# A helical minibinder on a Burkholderiales nucleotidyl transferase

A tyrosine in a surface loop was the most distinctive residue of the site. It belonged to a polymerase nucleotidyl transferase domain-containing protein from Burkholderiales, and it shared the site with a tryptophan, several arginines and a group of acidic residues. All structures and outcomes described here were computed, and no statement about binding rests on a measurement.

Target sequence: MHASLARRLPEIAALCKQYGVAHLELFGSATTPDFQPTTSDYDFLVELDAQAPGSRARRWTELADALESLLGRPVDLVNPRYIRNPYFLEAVNRSRTVVYDRQASQAAG

Starting minibinder: SPAERERLARRLIYALALAAEDGPDEPDPDIMQAMIDLGLTPEEVLRIMREMGPESEEFARVFRAAFRRLRAQ

The two are predicted to dock like this:
Amino acid sequence: MHASLARRLPEIAALCKQYGVAHLELFGSATTPDFQPTTSDYDFLVELDAQAPGSRARRWTELADALESLLGRPVDLVNPRYIRNPYFLEAVNRSRTVVYDRQASQAAG
Amino acid sequence: SPAERERLARRLIYALALAAEDGPDEPDPDIMQAMIDLGLTPEEVLRIMREMGPESEEFARVFRAAFRRLRAQ
Repeated sequence: MHASLARRLPEIAALCKQYGVAHLELFGSATTPDFQPTTSDYDFLVELDAQAPGSRARRWTELADALESLLGRPVDLVNPRYIRNPYFLEAVNRSRTVVYDRQASQAAG
Repeated sequence: SPAERERLARRLIYALALAAEDGPDEPDPDIMQAMIDLGLTPEEVLRIMREMGPESEEFARVFRAAFRRLRAQ
């Protein structure tokens, strides 16, 4: 994970709590040495907590906006349950790195 | 830019799919307006949906309603 993103992990966790994220993972270029923090986009796998308050659709779009505001770069959110292309899934699985997990956060507290 | 438009399109379609999972048979009106404002065509929505989306009757009904509304533009 690039240091510029690692420094933002506490703020990302706060957004995940605010919008009821169950699990958040980074994938794509941000997991590679070629990542350019001023020009590259961020790719996240997002699973929203169905029991958290507010509609998942609004939380999805608002989370995307909040992450873009925090990181100052375009953000692409993908629901891992909706990935149908097996070659894309394989590539995602090779690079995916956990950023936030609600259960791990609760267990640590 | 074409990349930015594609990213926003995917975001809205994921939001539509999530709203459909919550039960309504009609597309969320704010999401529909955003798709219209972005100028999404029915063909673009079909292409993105073929790459994603749950295979459920609830989603199929919401998608067809959204498709009809885009064609009416």

The binder's first helix supplied most of the starting interface. Its Y14, A15, A17 and L18 covered the surface around target A57, W60 and Y82. On one side, binder R7 and R11 met acidic residues, and on the other, binder E21 and D22 met target R56. Each mutant was made from the current lead, the best design up to that point, and compared with it.

## The middle of helix 1

Y14→L was predicted to be harmless, scoring about level with the starting design, and was not kept. The binder's tyrosine had rested against target W60, V78, N79 and Y82, whereas leucine reached only W60 and Y82. Nonpolar contact with those aromatic rings was apparently enough.

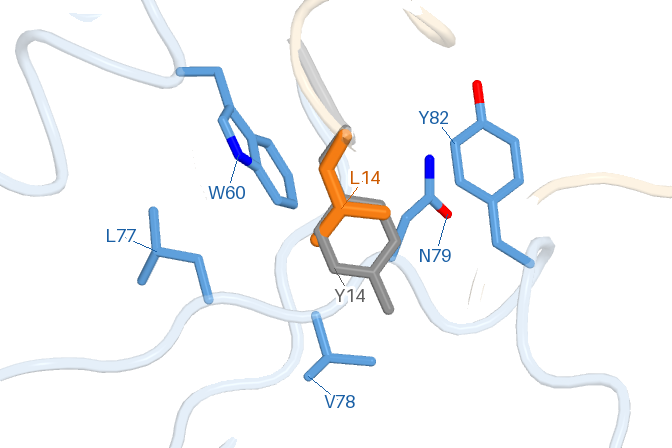
Y14→L, with the old side chain in gray, the new one in orange, and target W60, L77, V78, N79 and Y82 in blue. Throughout, dashed lines are the polar contacts of just the one model drawn; the text counts only contacts that most of the models share.

With A15→L, predicted binding was far weaker. The alanine had sat against A57 in a target helix, and the mutant could not be placed reliably on the target. A likely reason was that the helices approached closely enough to admit a methyl group but not a leucine.

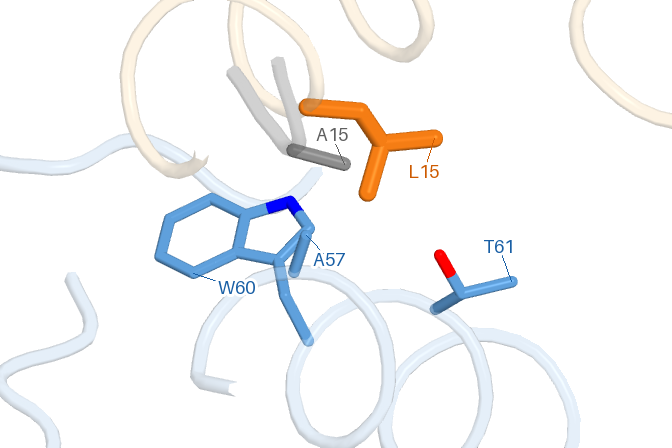
A15→L near target A57, W60 and T61.

R11→F scored far below the current lead. The arginine had lain along target T61 and A64, formed salt bridges with D65 and E68, and donated a hydrogen bond to the backbone of V75. Phenylalanine touched target W60, T61 and A64 but could replace none of the polar bonds. Binder R7, Y14 and A15 also lost some packing.

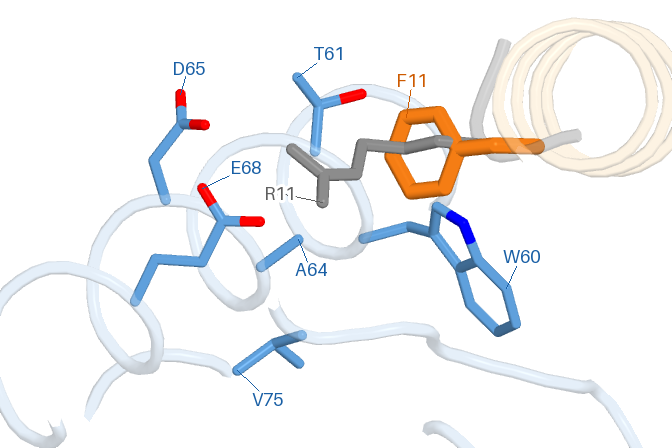
R11→F among target W60, T61, A64, D65, E68 and V75.

## Helices 2 and 4

M32→L, in helix 2, left the modelled interaction about as strong as before, and the starting design remained the current lead. Neither side chain made lasting contact with the target, consistent with a neutral exchange of similar nonpolar residues.

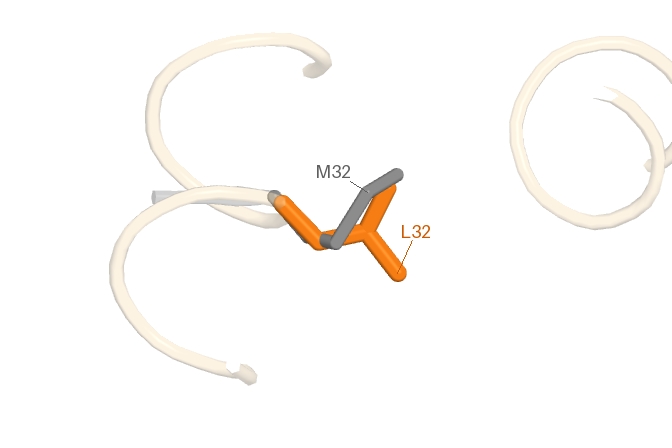
M32→L, with no target residue near enough to be drawn.

F59→H, in helix 4, made the modelled interaction stronger, and this mutant became the current lead. Phenylalanine had no persistent partner on the target, but histidine, whose ring carries polar nitrogens, formed a hydrogen bond to target Y82. That tyrosine also gained a hydrogen bond with the backbone of binder A17 and contact with L18. Meanwhile, L18 lost its packing against target R56, as did binder E55 against target R84. Better anchoring of Y82 plausibly outweighed those losses.

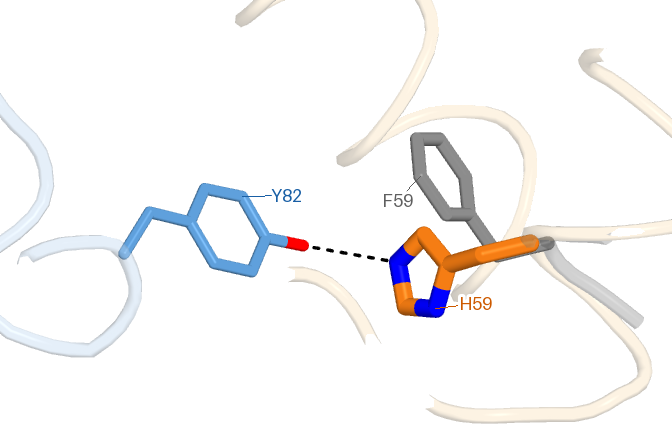
F59→H beside target Y82.

## The aromatic centre and its charged borders

Y14→R weakened predicted binding greatly. In the current lead, the tyrosine lay against target W60, V78, N79 and Y82 and hydrogen-bonded to the backbone of Y82. The mutant adopted a different pose, with arginine paired to target D76. Since leucine had been tolerated here, the trouble was probably a charge in a largely nonpolar patch rather than the loss of the ring.

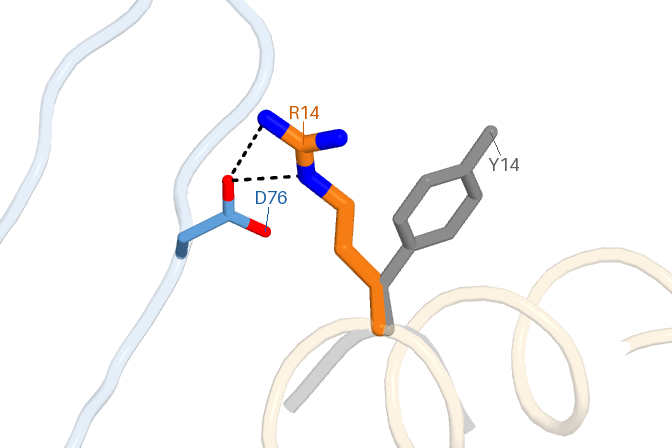
Y14→R and target D76, with the old binder laid onto the new pose.

D30→V, in helix 2, scored about the same as the current lead and was not carried forward. The aspartate's salt bridge with target R58 gave way to simple packing, and binder A17 lost its backbone hydrogen bond to target Y82. Nearby binder D28 took up a salt bridge with R58, which may have compensated.

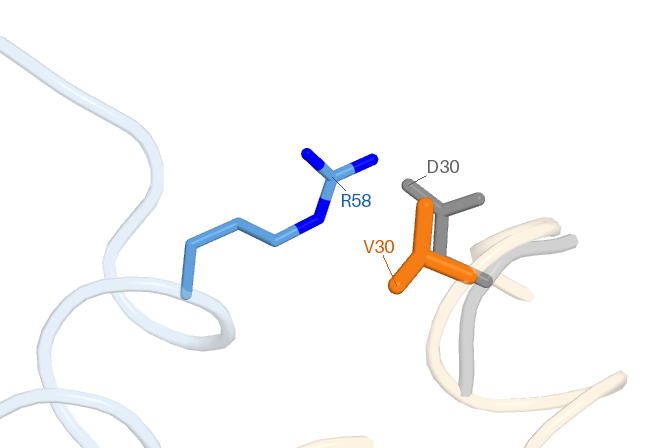
D30→V next to target R58.

Predicted binding was essentially unchanged by E51→Q in helix 3, so the glutamate stayed. It had been linked to target R84 by a hydrogen bond between backbones, which did not directly involve its charge. Glutamine only grazed target R84 and N85. Among other shifts, binder R10 gained a salt bridge with target D76, perhaps offsetting the loss.

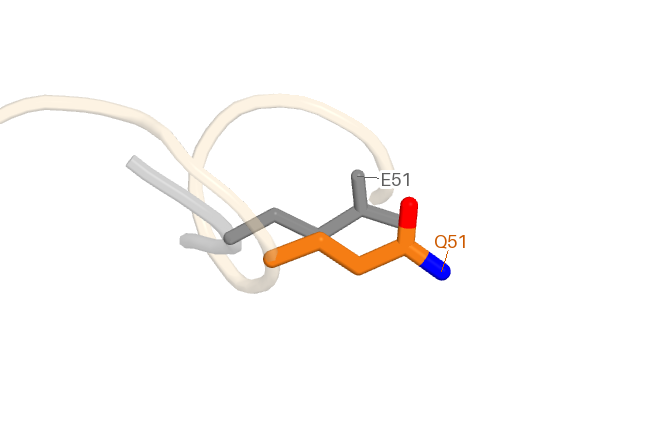
E51→Q, with no target residue close enough to appear.

The modelled interaction became far weaker with R11→K. Lysine kept the positive charge but merely brushed target D65, and the arginine's network with D65, E68 and the V75 backbone was gone. The salt bridge from binder D30 to target R58 was lost as well. Together with the phenylalanine mutant, this suggested that the site needed arginine's reach and its broad guanidinium group, which can donate hydrogen bonds in several directions.

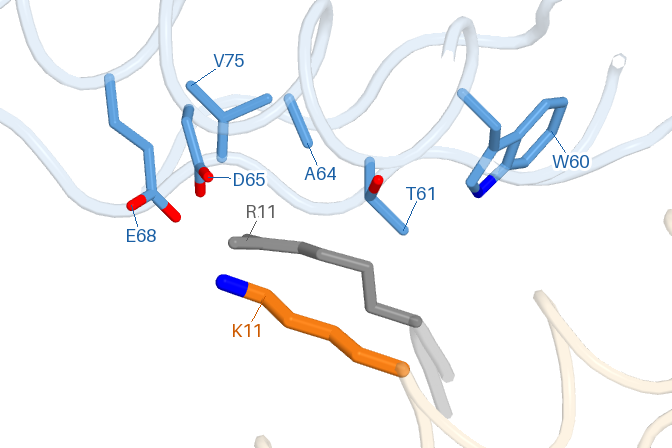
R11→K among target W60, T61, A64, D65, E68 and V75.

## The end of helix 1 and the following loop

P24→A was predicted to be helpful, and it joined F59→H in the current lead. Neither proline nor alanine at this loop position held a contact with the target. Binder L18 moved from target Y82 back to R56, binder Y14 lost touch with target N79, and the backbone hydrogen bond of binder A17 disappeared. These shifts did not explain the gain, although removing proline may have let the loop settle differently.

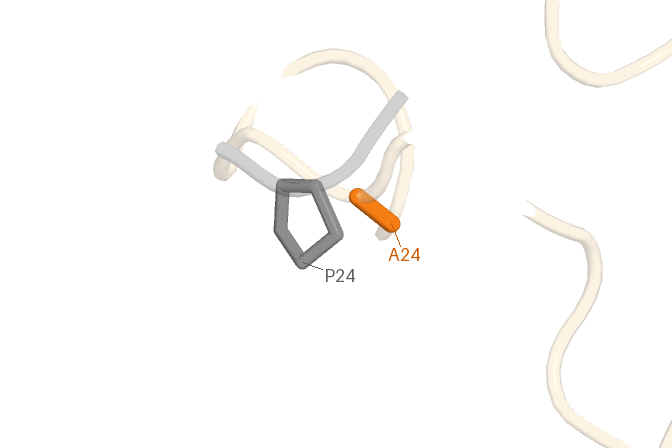
P24→A, with no target residue within drawing distance.

E21→D scored below the new lead. Glutamate had formed salt bridges with target R56 and R81 and a hydrogen bond to Y82, and aspartate retained only the hydrogen bond. Shorter by a methylene group, it presumably could not carry the same charge out to the arginines. Added packing by binder R7, Y14 and H59 did not make up the difference.

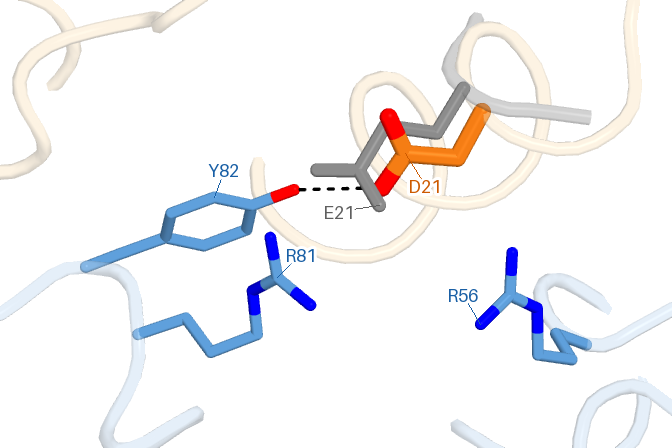
E21→D with target R56, R81 and Y82.

A17→E made no appreciable difference to predicted binding and was set aside. Glutamate leaned on target Y82 as alanine had, probably through the nonpolar part of its side chain. Gains elsewhere, including a salt bridge from binder R10 to target D76, came with lost contacts at binder E51 and M52.

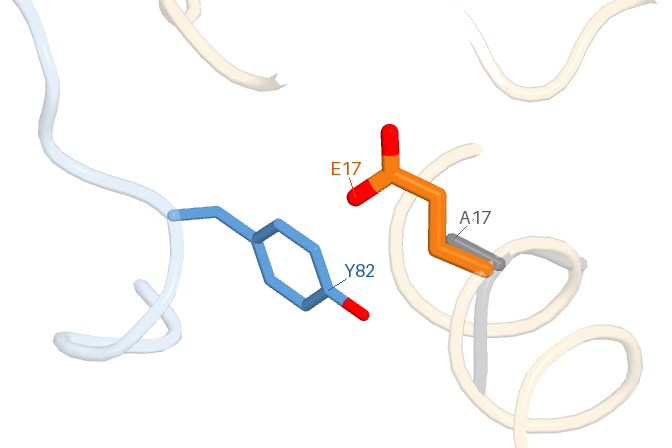
A17→E beside target Y82.

D22→Y was predicted to be very harmful. The aspartate had lain against target R56 and formed a salt bridge with it. The mutant docked differently, with its tyrosine among target F27, V78, I83 and F88. Replacing a small anion with a large neutral ring seemed to undermine the original arrangement, and the new nonpolar contacts did not repay the loss.

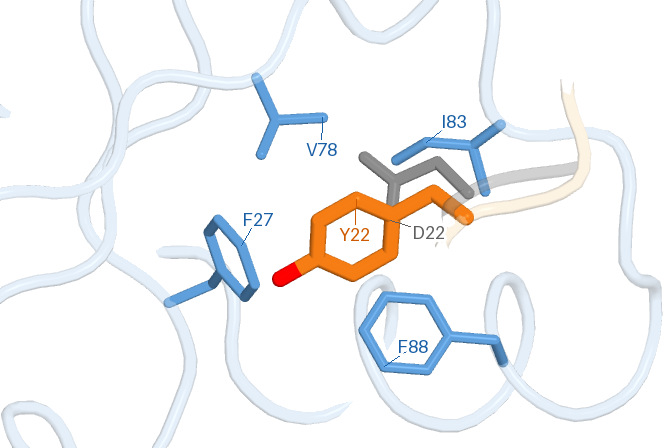
D22→Y with target F27, V78, I83 and F88, the old binder laid onto the new pose.

E21→K scored far below the current lead. No dependable pose emerged, so the lysine's contacts could not be read. The change put a positive charge where glutamate had paired with target R56 and R81, making repulsion a likely cause. Shortening this side chain had been costly in the predictions, and reversing its charge cost more.

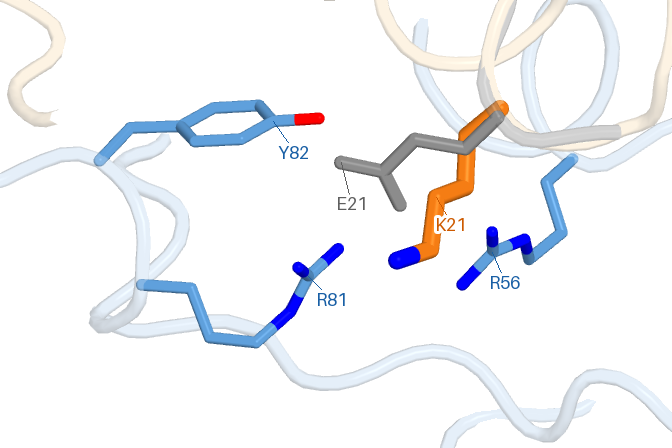
E21→K with target R56, R81 and Y82, the mutant laid onto the earlier design's pose.

## Helix 3 and the loop facing target Y82

P54→Y was predicted to be neutral and was not retained. Tyrosine contacted target Y82, as the loop proline had. Binder Y14 regained target N79, but binder A17 and M52 lost contact with Y82, and E51 lost its backbone bond to target R84. The larger ring may have displaced about as much useful contact as it supplied.

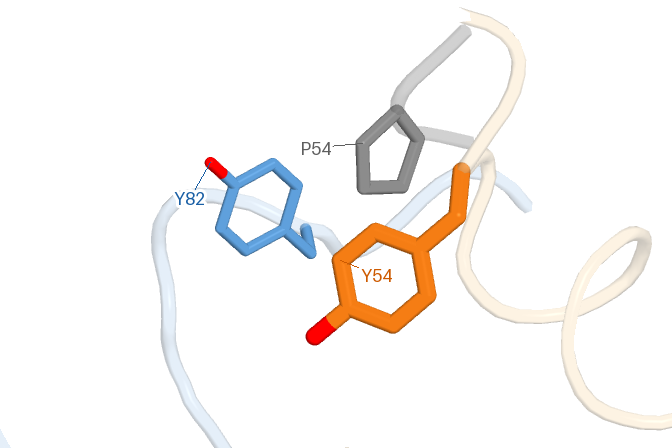
P54→Y next to target Y82.

With M52→L, in helix 3, the modelled interaction held about steady, and the current lead stood. Methionine had rested on target Y82, whereas leucine only skimmed Y82 and I83, and the backbone bond of binder E51 was again lost. Either these contacts mattered little, or new ones from binder R10 to target D76 and binder Y14 to target N79 balanced them.

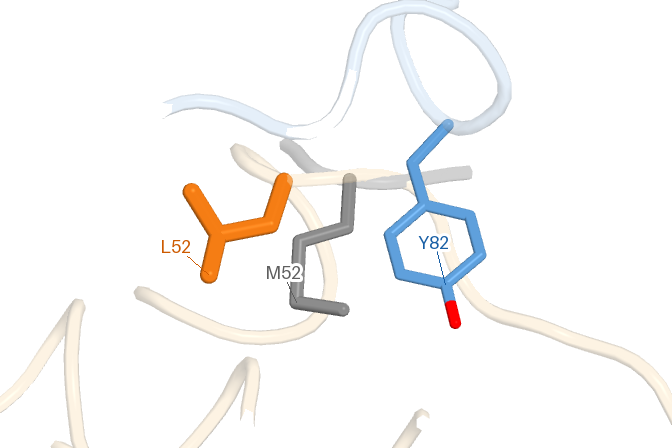
M52→L near target Y82.

Predicted binding was stronger with P54→I, and the change was kept. Isoleucine lay against target Y82, just as proline and tyrosine had, so that contact alone did not explain the result. Binder Y14, E21 and I31 gained packing against target N79, R81 and A57, respectively, while the backbone bond of binder E51 was lost. A branched aliphatic side chain may have seated the binder better without displacing its neighbours from Y82.

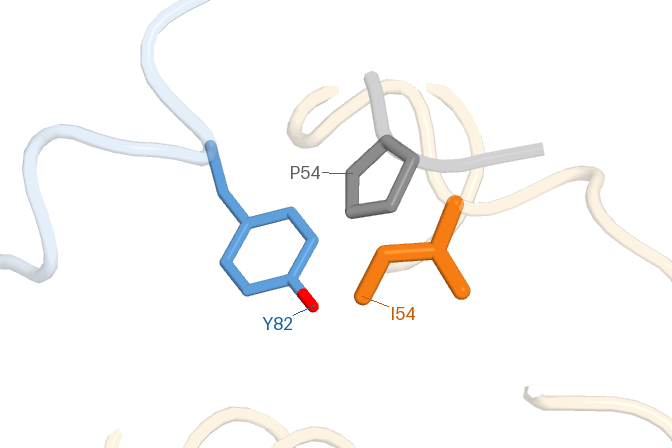
P54→I beside target Y82.

## The whole interface

The best design overall was P24→A/P54→I/F59→H. It scored far above the starting design, and its interface was predicted with confidence.

Final minibinder: SPAERERLARRLIYALALAAEDGADEPDPDIMQAMIDLGLTPEEVLRIMREMGIESEEHARVFRAAFRRLRAQ

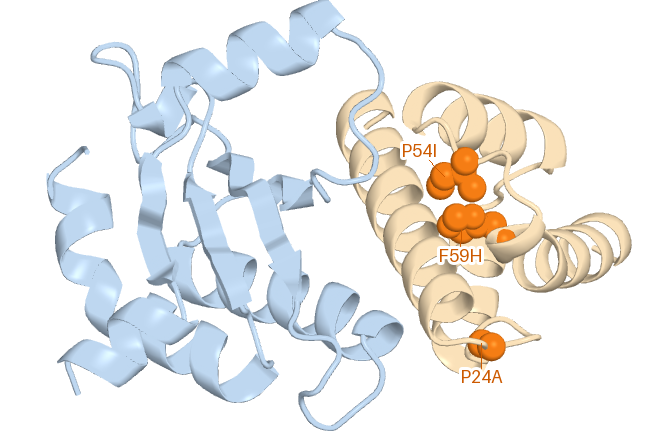
The whole final complex, with the target in pale blue, the binder in pale orange and the side chains changed by P24→A/P54→I/F59→H as orange spheres.

The predictions favored a first helix with a nonpolar middle and precisely matched charges on either side. That meant arginine at binder position 11 for target D65, E68 and the V75 backbone, glutamate at 21 for target R56 and R81, and aspartate at 22 for R56. Between them, they favored a small residue at 15 and either tyrosine or leucine at 14, against target W60 and Y82. Around Y82, they preferred a hydrogen-bonding histidine at binder position 59 and isoleucine at 54. Away from direct contact, alanine was preferred to proline at 24.

Binder positions 17, 30, 32, 51 and 52 each tolerated the one substitute tried. The changes to avoid, by these predictions, were bulk at 15, a positive charge at 14 or 21, a shorter acid at 21, an aromatic ring in place of the acid at 22, and replacement of the arginine at 11, even by lysine.